# Editing a nanobody against a Staphylococcus phage head closure protein

The target was a phage head closure protein from Staphylococcus.

Target sequence: MAYHYRNKIEILEEQENDGPEAFGSTKVVIATPWADVKTMKGNEFQQWRLTANKENVRFIIRYRKGINPRQYVRYNGKDYNIVSVTNDNGMNQTLTIFAEVSD

Starting nanobody, numbered sequentially rather than by an antibody scheme: EVQLVESGGGVVQPGGSLRLSCAASGFDFDYYIMSWVRQAPGKGPEWVSYIRHDSRTIRYADSVKGRFTISRDNSKNTLYLQMNSLRPEDTALYYCAKPSNTGDGFGLDLSSQGTLVTVSS

The two are predicted to dock like this:
């Protein structure tokens, strides 16, 4: 399984605002890893379907700590809601970020 | 140990309503997207809805939009599904699920027994 980490992505985390906008939140970039970007496979689609009409993407990055499902991905001008993050076979080599495009 | 326990299923007539609950324990509930999935007899799992940790993002399958409402109460570690205008095709075993932390794809952790909803006249 060879991955091609050719796409720079941004990992965003929501942080509470601290000024006049204290009632809202802001997404802040916390990491900019290189990723291989892949669509969802057919058999994975059959076991978990987020929506039939939404773009579903896998972002594969080299393993790192601090990536979790409360975060977001920004890629190619679009934001994605992270659904899950897996440590591929638990081997601390790669993480796969499973994401759905935001509205 | 992760535990998810569904309740609130039953038998209703078409057009009726039910409210499902899912009690969660053994993990940090407010960290994860939580989902409802259903499985009709003889069919594979069908995703119904998800809600992100802070309830700011909610998604529904097209088949339930406008009829079902997902919600969560992080202080009680509980996920809910309000089902209105029920139809016979909503008949299924309903599961709540958290995303898998391991494995392939968009996997679900279906370690629960589910709650049965039967919609029939």
């Amino acid at each position: 399984m060879a991955y091609h980490y050719r796409n720079k992505i941004e990992i965003l985390e929501e942080q509470e605002n601290d000024g006049p906008e204290a009632f809202g939140s802001t997404k802040v970039v916390i990491a900019t890893p290189w990723a291989d970007v892949k669509t969802m496979k057919g058999n994975e689609f059959q076991q978990w379907r987020l929506t039939a009409n939404k773009e579903n993407v896998r972002f594969i990055i080299r393993y790192r700590k601090g990536i979790n499902p409360r975060q977001y991905v920004r890629y190619n001008g679009k934001d994605y809601n992270i659904v899950s993050v897996t440590n591929d076979n638990g081997m601390n080599q790669t993480l796969t970020i499973f994401a759905e495009v935001s509205d | 140990e992760v535990q998810l326990v569904e309740s609130g299923g039953g038998v209703v007539q078409p057009g009726g309503s039910l409210r499902l609950s899912c009690a969660a324990s053994g993990f940090d509930f407010d960290y994860y997207i939580m989902s409802w999935v259903r499985q009709a007899p003889g069919k594979g799992p069908e995703w119904v809805s998800y809600i992100r940790h802070d309830s700011r993002t909610i998604r529904y399958a097209d088949s339930v939009k406008g009829r079902f409402t997902i919600s969560r109460d992080n202080s009680k570690n509980t996920l809910y599904l309000q089902m209105n205008s029920l139809r016979p095709e909503d008949t299924a075993l309903y599961y709540c699920a958290k995303p898998s932390n391991t494995g392939d794809g968009f996997g679900l952790d279906l370690s629960s027994q589910g709650t049965l909803v039967t919609v029939s006249s």

All structures were computed, so every binding effect described here is a prediction, not a measurement.

## G105M

The first mutant replaced binder G105, which grazed target S84 and F98, with methionine. The predicted verdict on G105M was a loss, and the starting design remained the running best.

The mutant could not be placed on the target with confidence. Glycine needs little room and permits unusual backbone angles, and the binder loop may have depended on either property.

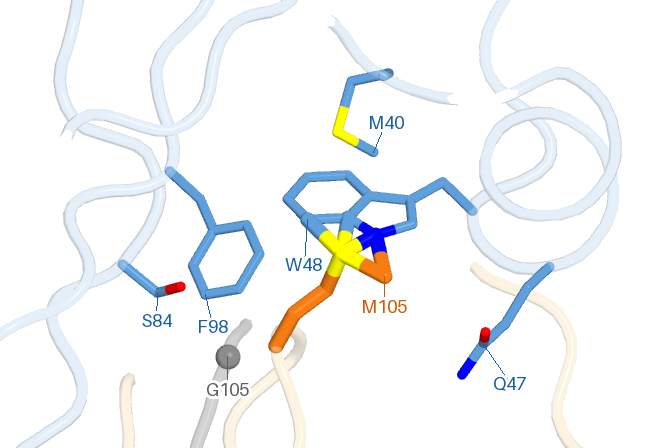
G105M, with the old binder laid onto the new pose, the old residue in gray, the new one in orange, and target M40, Q47, W48, S84 and F98 in blue. Here and below, any dashes link polar atoms that lie close in one sampled model; the discussion ignores those that don't recur across predictions.

## G103Y

Binder G103, which had no lasting contact with the target, became tyrosine. In terms of predicted binding, G103Y was a step backward from the running best, and it was dropped.

No reliable bound arrangement emerged, so contacts could not explain the loss. The large ring may have been hard to accommodate in this loop.

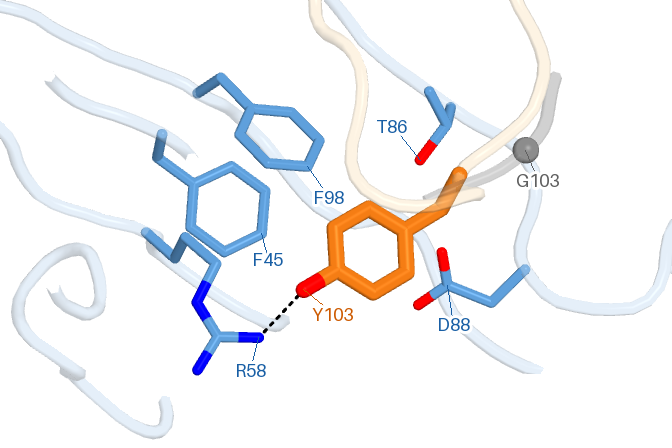
G103Y, shown with target F45, R58, T86, D88 and F98.

## I33Y

Binder I33, which rested against target V83, was changed to tyrosine. The I33Y variant was expected to bind the target more tightly than the running best, and it took that design's place.

Y33 kept the V83 contact and also reached target E100, lying against it and forming a hydrogen bond. Tyrosine probably suited these strands because it offered a ring to the nonpolar valine and a hydroxyl to the carboxylate. Nearby, binder R52 exchanged a hydrogen bond to the target I82 backbone for one to target Y72. Binder W47 lost contact with target L50, and binder R56 lost its hydrogen bond to target S25.

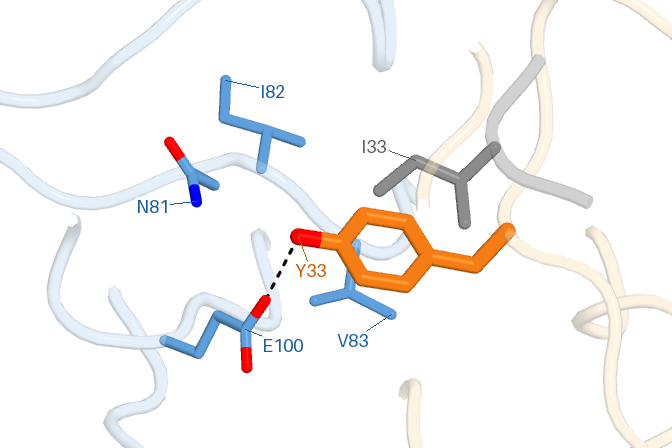
I33Y, shown with target N81, I82, V83 and E100.

## Y31F and D104K

Binder Y31, which lay against target N68 and R70, became phenylalanine, while binder D104, which formed a salt bridge with target R49, became lysine. The pair was a heavy loser for predicted binding, and neither edit was kept.

F31 retained both contacts and added target P69, but K104 only brushed target E44. Binder G105 lost its backbone hydrogen bond to target S84, although binder W47 regained target L50. Reversing the charge opposite R49 seemed the likelier cause, but the edits were not separated.

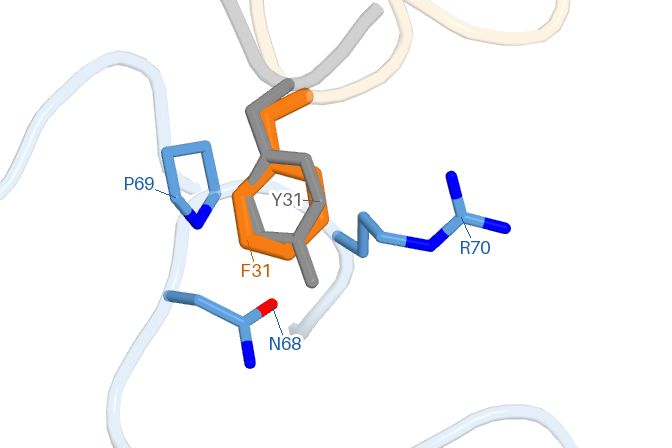
Y31F, shown with target N68, P69 and R70.

## R52K and S100Y

Lysine replaced binder R52, which hydrogen-bonded to target Y72 and lay against Y72 and N81. Tyrosine replaced binder S100, which lightly touched target S84 and T86. The computed verdict was a large loss, and the running best stood.

The modeled complex was too uncertain for its contacts to be read. Lysine lacks arginine's flat guanidinium group, which may have been needed against Y72, but crowding by the new tyrosine was also possible.

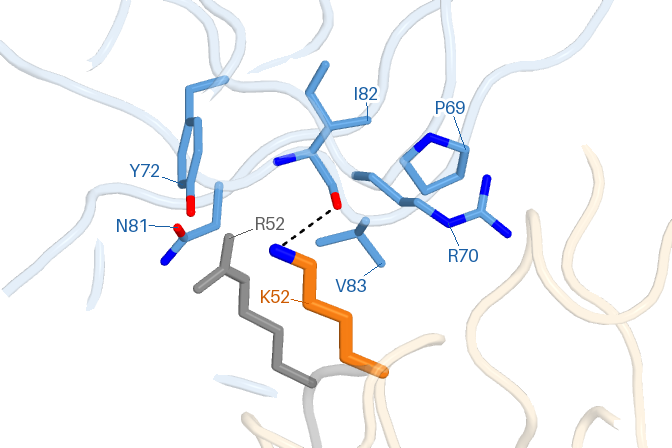
R52K, shown with target P69, R70, Y72, N81, I82 and V83.

## Y31D

Binder Y31, in contact with target N68 and R70, was changed to aspartate. For modeled binding, Y31D was a long step backward from the running best and was discarded.

The mutant had no dependable position on the target. Although an acid might seem a natural partner for R70, the result suggested that this target loop was better served by a broad aromatic surface.

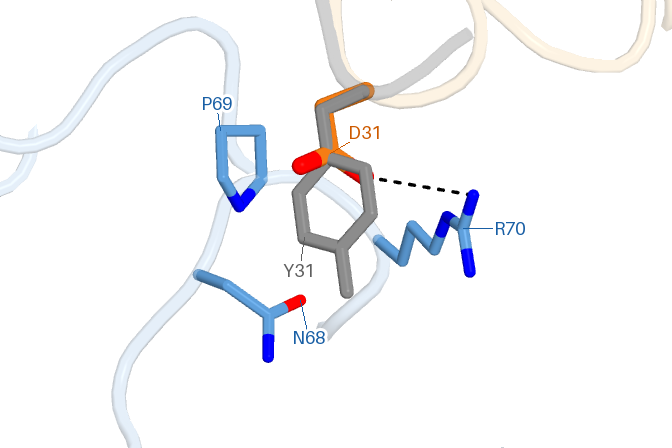
Y31D, shown with target N68, P69 and R70.

## D30L and R52M

Binder D30, whose backbone hydrogen-bonded to target R70, became leucine. Binder R52, the partner of target Y72 and N81, became methionine. This variant was predicted to bind far less tightly than the running best and was set aside.

No convincing complex was obtained. Methionine could not reproduce arginine's hydrogen bonding, and leucine removed a negative charge near R70. Both mutants lacking R52 fared badly, which hinted at its importance, but each carried a second edit.

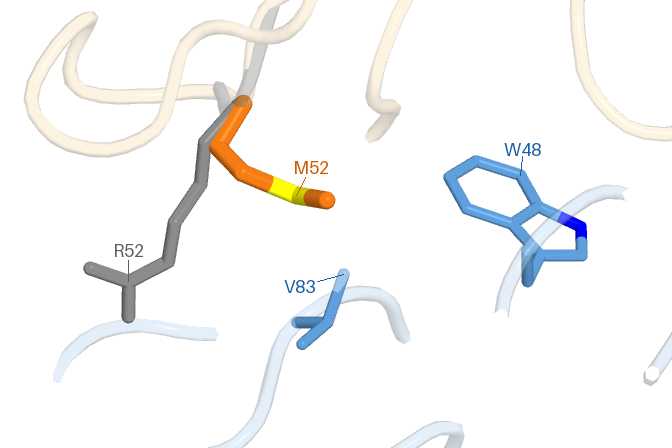
R52M, with the old binder laid onto the new pose and target W48 and V83 drawn.

## T102S

Binder T102, in glancing contact with target T86, was trimmed to serine. The prediction made T102S a loser for binding the target, so threonine stayed.

S102 had no persistent target contact. So small a change explained little, though threonine's branched side chain may have helped to shape the loop.

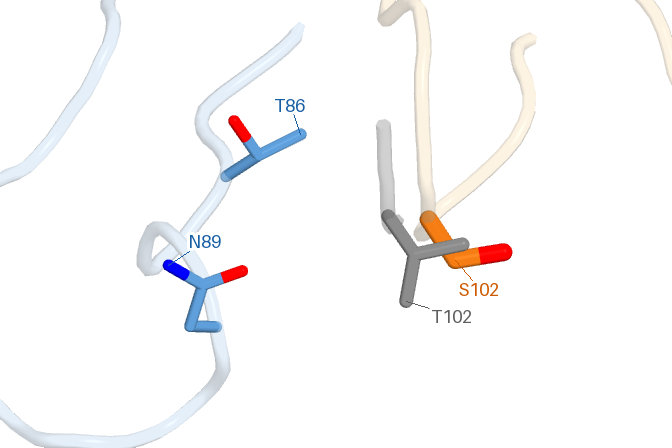
T102S, shown with target T86 and N89.

## G105N

Asparagine replaced binder G105, whose backbone hydrogen-bonded to target S84 in the running best. The predicted verdict was a large loss, and glycine was retained.

As with methionine, the binder's placement became uncertain. Losses with both a polar and a nonpolar side chain pointed to a constraint on space or backbone shape.

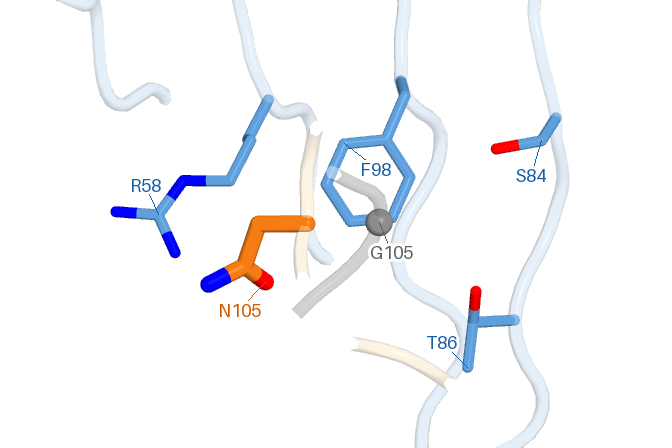
G105N, shown with target R58, S84, T86 and F98.

## N101S and G107A

Binder N101, which skimmed target T86, became serine, and binder G107, which skimmed target W48 and R49, became alanine. In terms of predicted binding, the pair was an improvement over the running best, and both edits were carried forward with I33Y.

S101 and A107 made the same faint contacts as their predecessors, leaving the gain unexplained. A better-settled loop was one possibility, but neither edit could be credited alone.

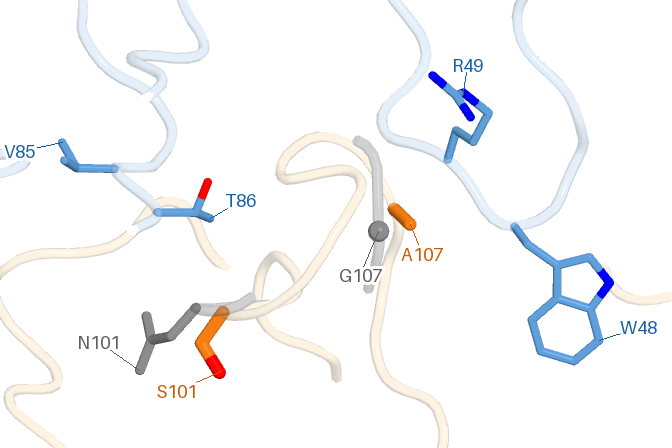
G107A and N101S, shown with target W48, R49, V85 and T86.

## Y31D and G103P

Binder Y31, now resting on target N68, P69 and R70, became aspartate. Binder G103, just touching target T86 and F98, became proline. The variant was expected to bind less tightly than the running best and was not adopted.

D31 formed a salt bridge with R70 and kept P69, but lost N68. P103 met target Y3 and D88 and made a backbone hydrogen bond to target R58. The binder shifted, and its S101 gained hydrogen bonds to target S84 and T86. However, binder D104 lost its salt bridge to target R49, and binder G105 and F106 lost their backbone hydrogen bonds to target S84 and L50, respectively. The new contacts apparently did not repay those surrendered.

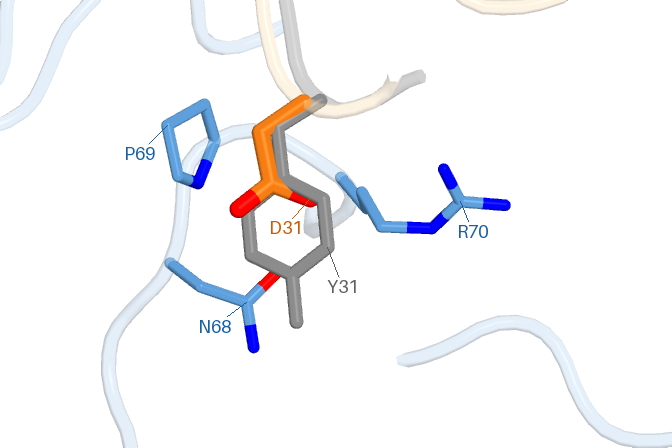
Y31D, shown with target N68, P69 and R70.

## H53N and L108I

Binder H53, which leaned on target R70, became asparagine. Binder L108, which lay against target W48 and R49 and shared a backbone-to-backbone hydrogen bond with W48, became isoleucine. This mutant was a big loser for computed binding and was rejected.

Its binding position could not be established. Isoleucine branches closer to the backbone than leucine and may have disturbed the bond to W48, although losing the histidine ring could also have been responsible.

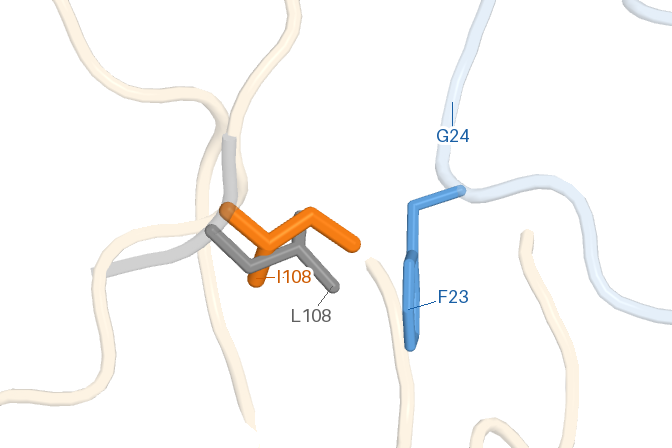
L108I, with the old binder laid onto the new pose and target F23 and G24 drawn.

## D28P and A107R

Proline replaced binder D28, which made no consistent target contact, and arginine replaced binder A107, which grazed target W48 and R49. The predicted verdict was a gain, and both edits joined the running best.

P28 likewise found no steady partner, and R107 only grazed the same two residues, so the contacts did not account for the result. Either edit might have favored a suitable loop conformation.

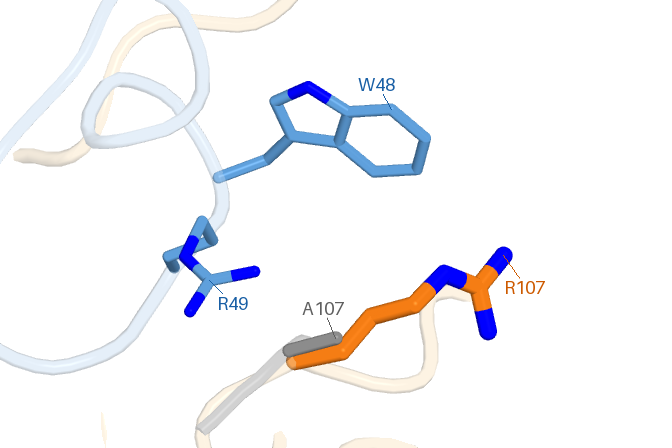
A107R, shown with target W48 and R49.

## R107G

Binder R107, lightly touching target W48 and R49, was returned to glycine. For predicted binding, R107G was a step backward from the running best, and arginine stayed.

G107 brushed only R49. Binder F106 lost contact with target N56 and A99, and binder L108 lost its backbone hydrogen bond with W48. A side chain at 107 therefore seemed to help by holding its neighbors in place. This comparison favored arginine over glycine but did not establish an advantage over alanine.

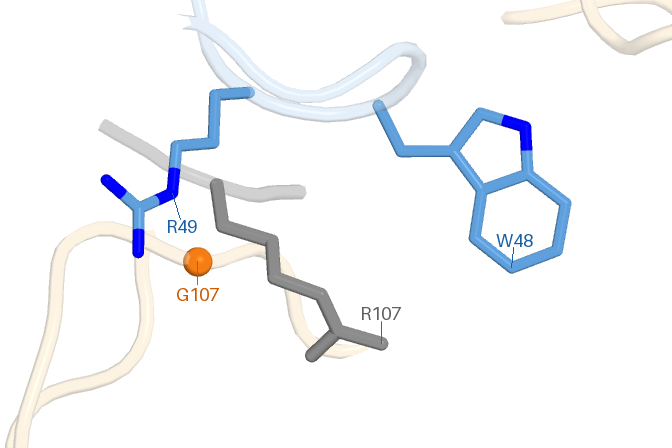
R107G, shown with target W48 and R49.

## S100Q

Binder S100, in marginal contact with target S84 and T86, was lengthened to glutamine. The S100Q variant was expected to bind much less tightly than the running best and was discarded.

Q100 touched the same residues just as lightly, but the binder moved. Its W47 gained contacts with target W48 and R49, and its Y50 with target W48, while binder D54 left the like-charged target E14. Against this, binder Y33 lost target L50, and the salt bridge from binder D104 to target R49 broke. Limited room at 100 would fit both this result and the earlier mutant containing S100Y.

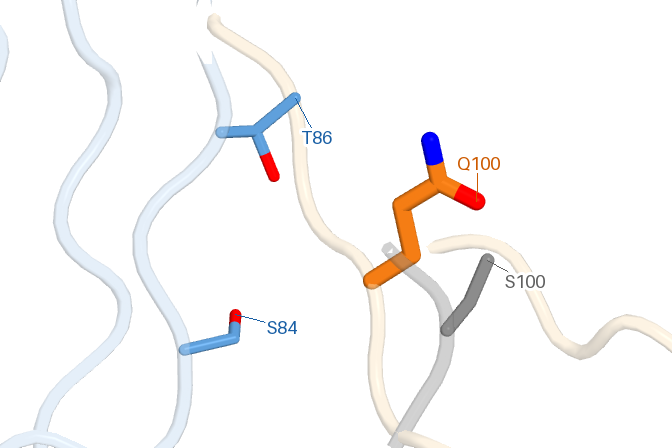
S100Q, shown with target S84 and T86.

## Y31D and F106L

Aspartate replaced binder Y31, which covered target N68, P69 and R70. Leucine replaced binder F106, which nestled among target M40, N56, V83, F98 and A99 and shared a backbone hydrogen bond with target L50. The pair was a predicted loser for binding, and the running best was unchanged.

D31 contacted only R70, forming a salt bridge. L106 kept M40, V83 and F98 and added target R49, but lost N56, A99 and the L50 bond. Target N81 gained a hydrogen bond with binder T57 and lost its packing with binder Y33. Removing either aromatic ring could have contributed to the loss.

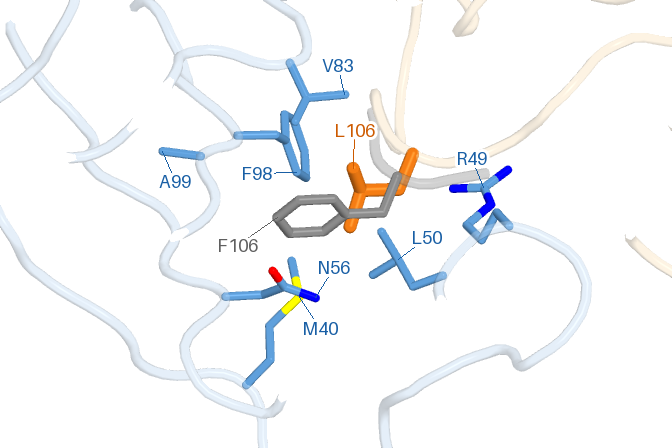
F106L, shown with target M40, R49, L50, N56, V83, F98 and A99.

## R56K

Binder R56, which formed a salt bridge with target E14 and a hydrogen bond with target Y72, became lysine. The computed verdict was neutral, and the running best kept arginine.

K56 preserved the salt bridge but not the hydrogen bond, and binder Y50 no longer lay against target E100. A positive charge near E14 appeared to be sufficient here.

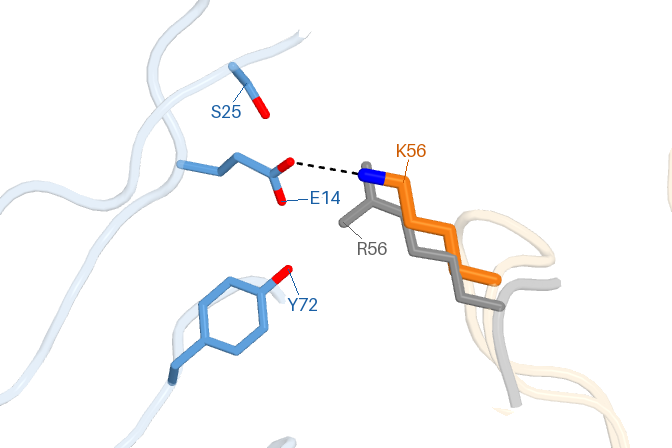
R56K, shown with target E14, S25 and Y72.

## The final design

The best design overall carried D28P, I33Y, N101S and G107R. It was predicted to bind far better than the starting nanobody, with moderate confidence in its modeled interface.

Final sequence: EVQLVESGGGVVQPGGSLRLSCAASGFPFDYYYMSWVRQAPGKGPEWVSYIRHDSRTIRYADSVKGRFTISRDNSKNTLYLQMNSLRPEDTALYYCAKPSSTGDGFRLDLSSQGTLVTVSS

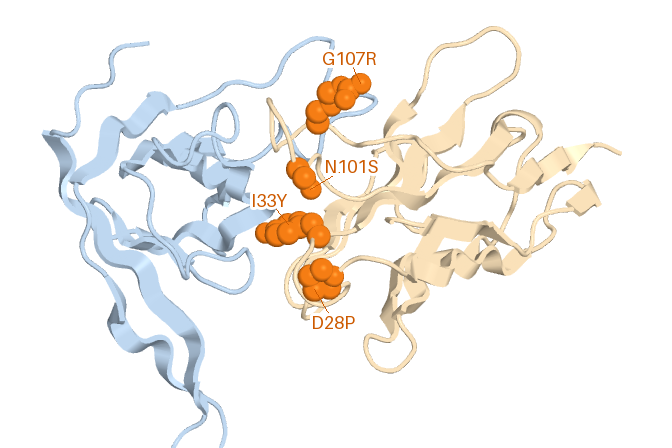
The final complex, with the target in pale blue, the binder in pale orange, and side chains that differ from the start as orange spheres.

## What this target wants from a binder

The predictions favored aromatic side chains at the main packing sites. The clearest case was binder Y33, which in the final model contacted target L50 and V83 and hydrogen-bonded to target N81 and E100. Binder Y31 covered the target loop from N68 to R70, and binder F106 occupied the largely nonpolar patch around target M40, V83 and F98. Binder Y50, never edited, hydrogen-bonded to target T51 and E100.

Around these rings, the favored design matched charges: binder D104 with target R49, binder D30 with target R70, binder R59 with target D103, and binder R56, for which lysine served about equally, with target E14. It also kept binder R52 against target Y72, binder H53 against target R70, and binder L108 against target W48. These three, like D30, D104 and F106, were edited only in pairs, so their individual importance remained uncertain.

In the binder's long loop, the predictions favored serine at 100, threonine at 102, glycine at 103 and 105, and arginine over glycine at 107. They argued against adding bulk at 100, 103 or 105, even where contacts looked sparse, and against trading the ring at 31 for an aspartate, even when a salt bridge resulted.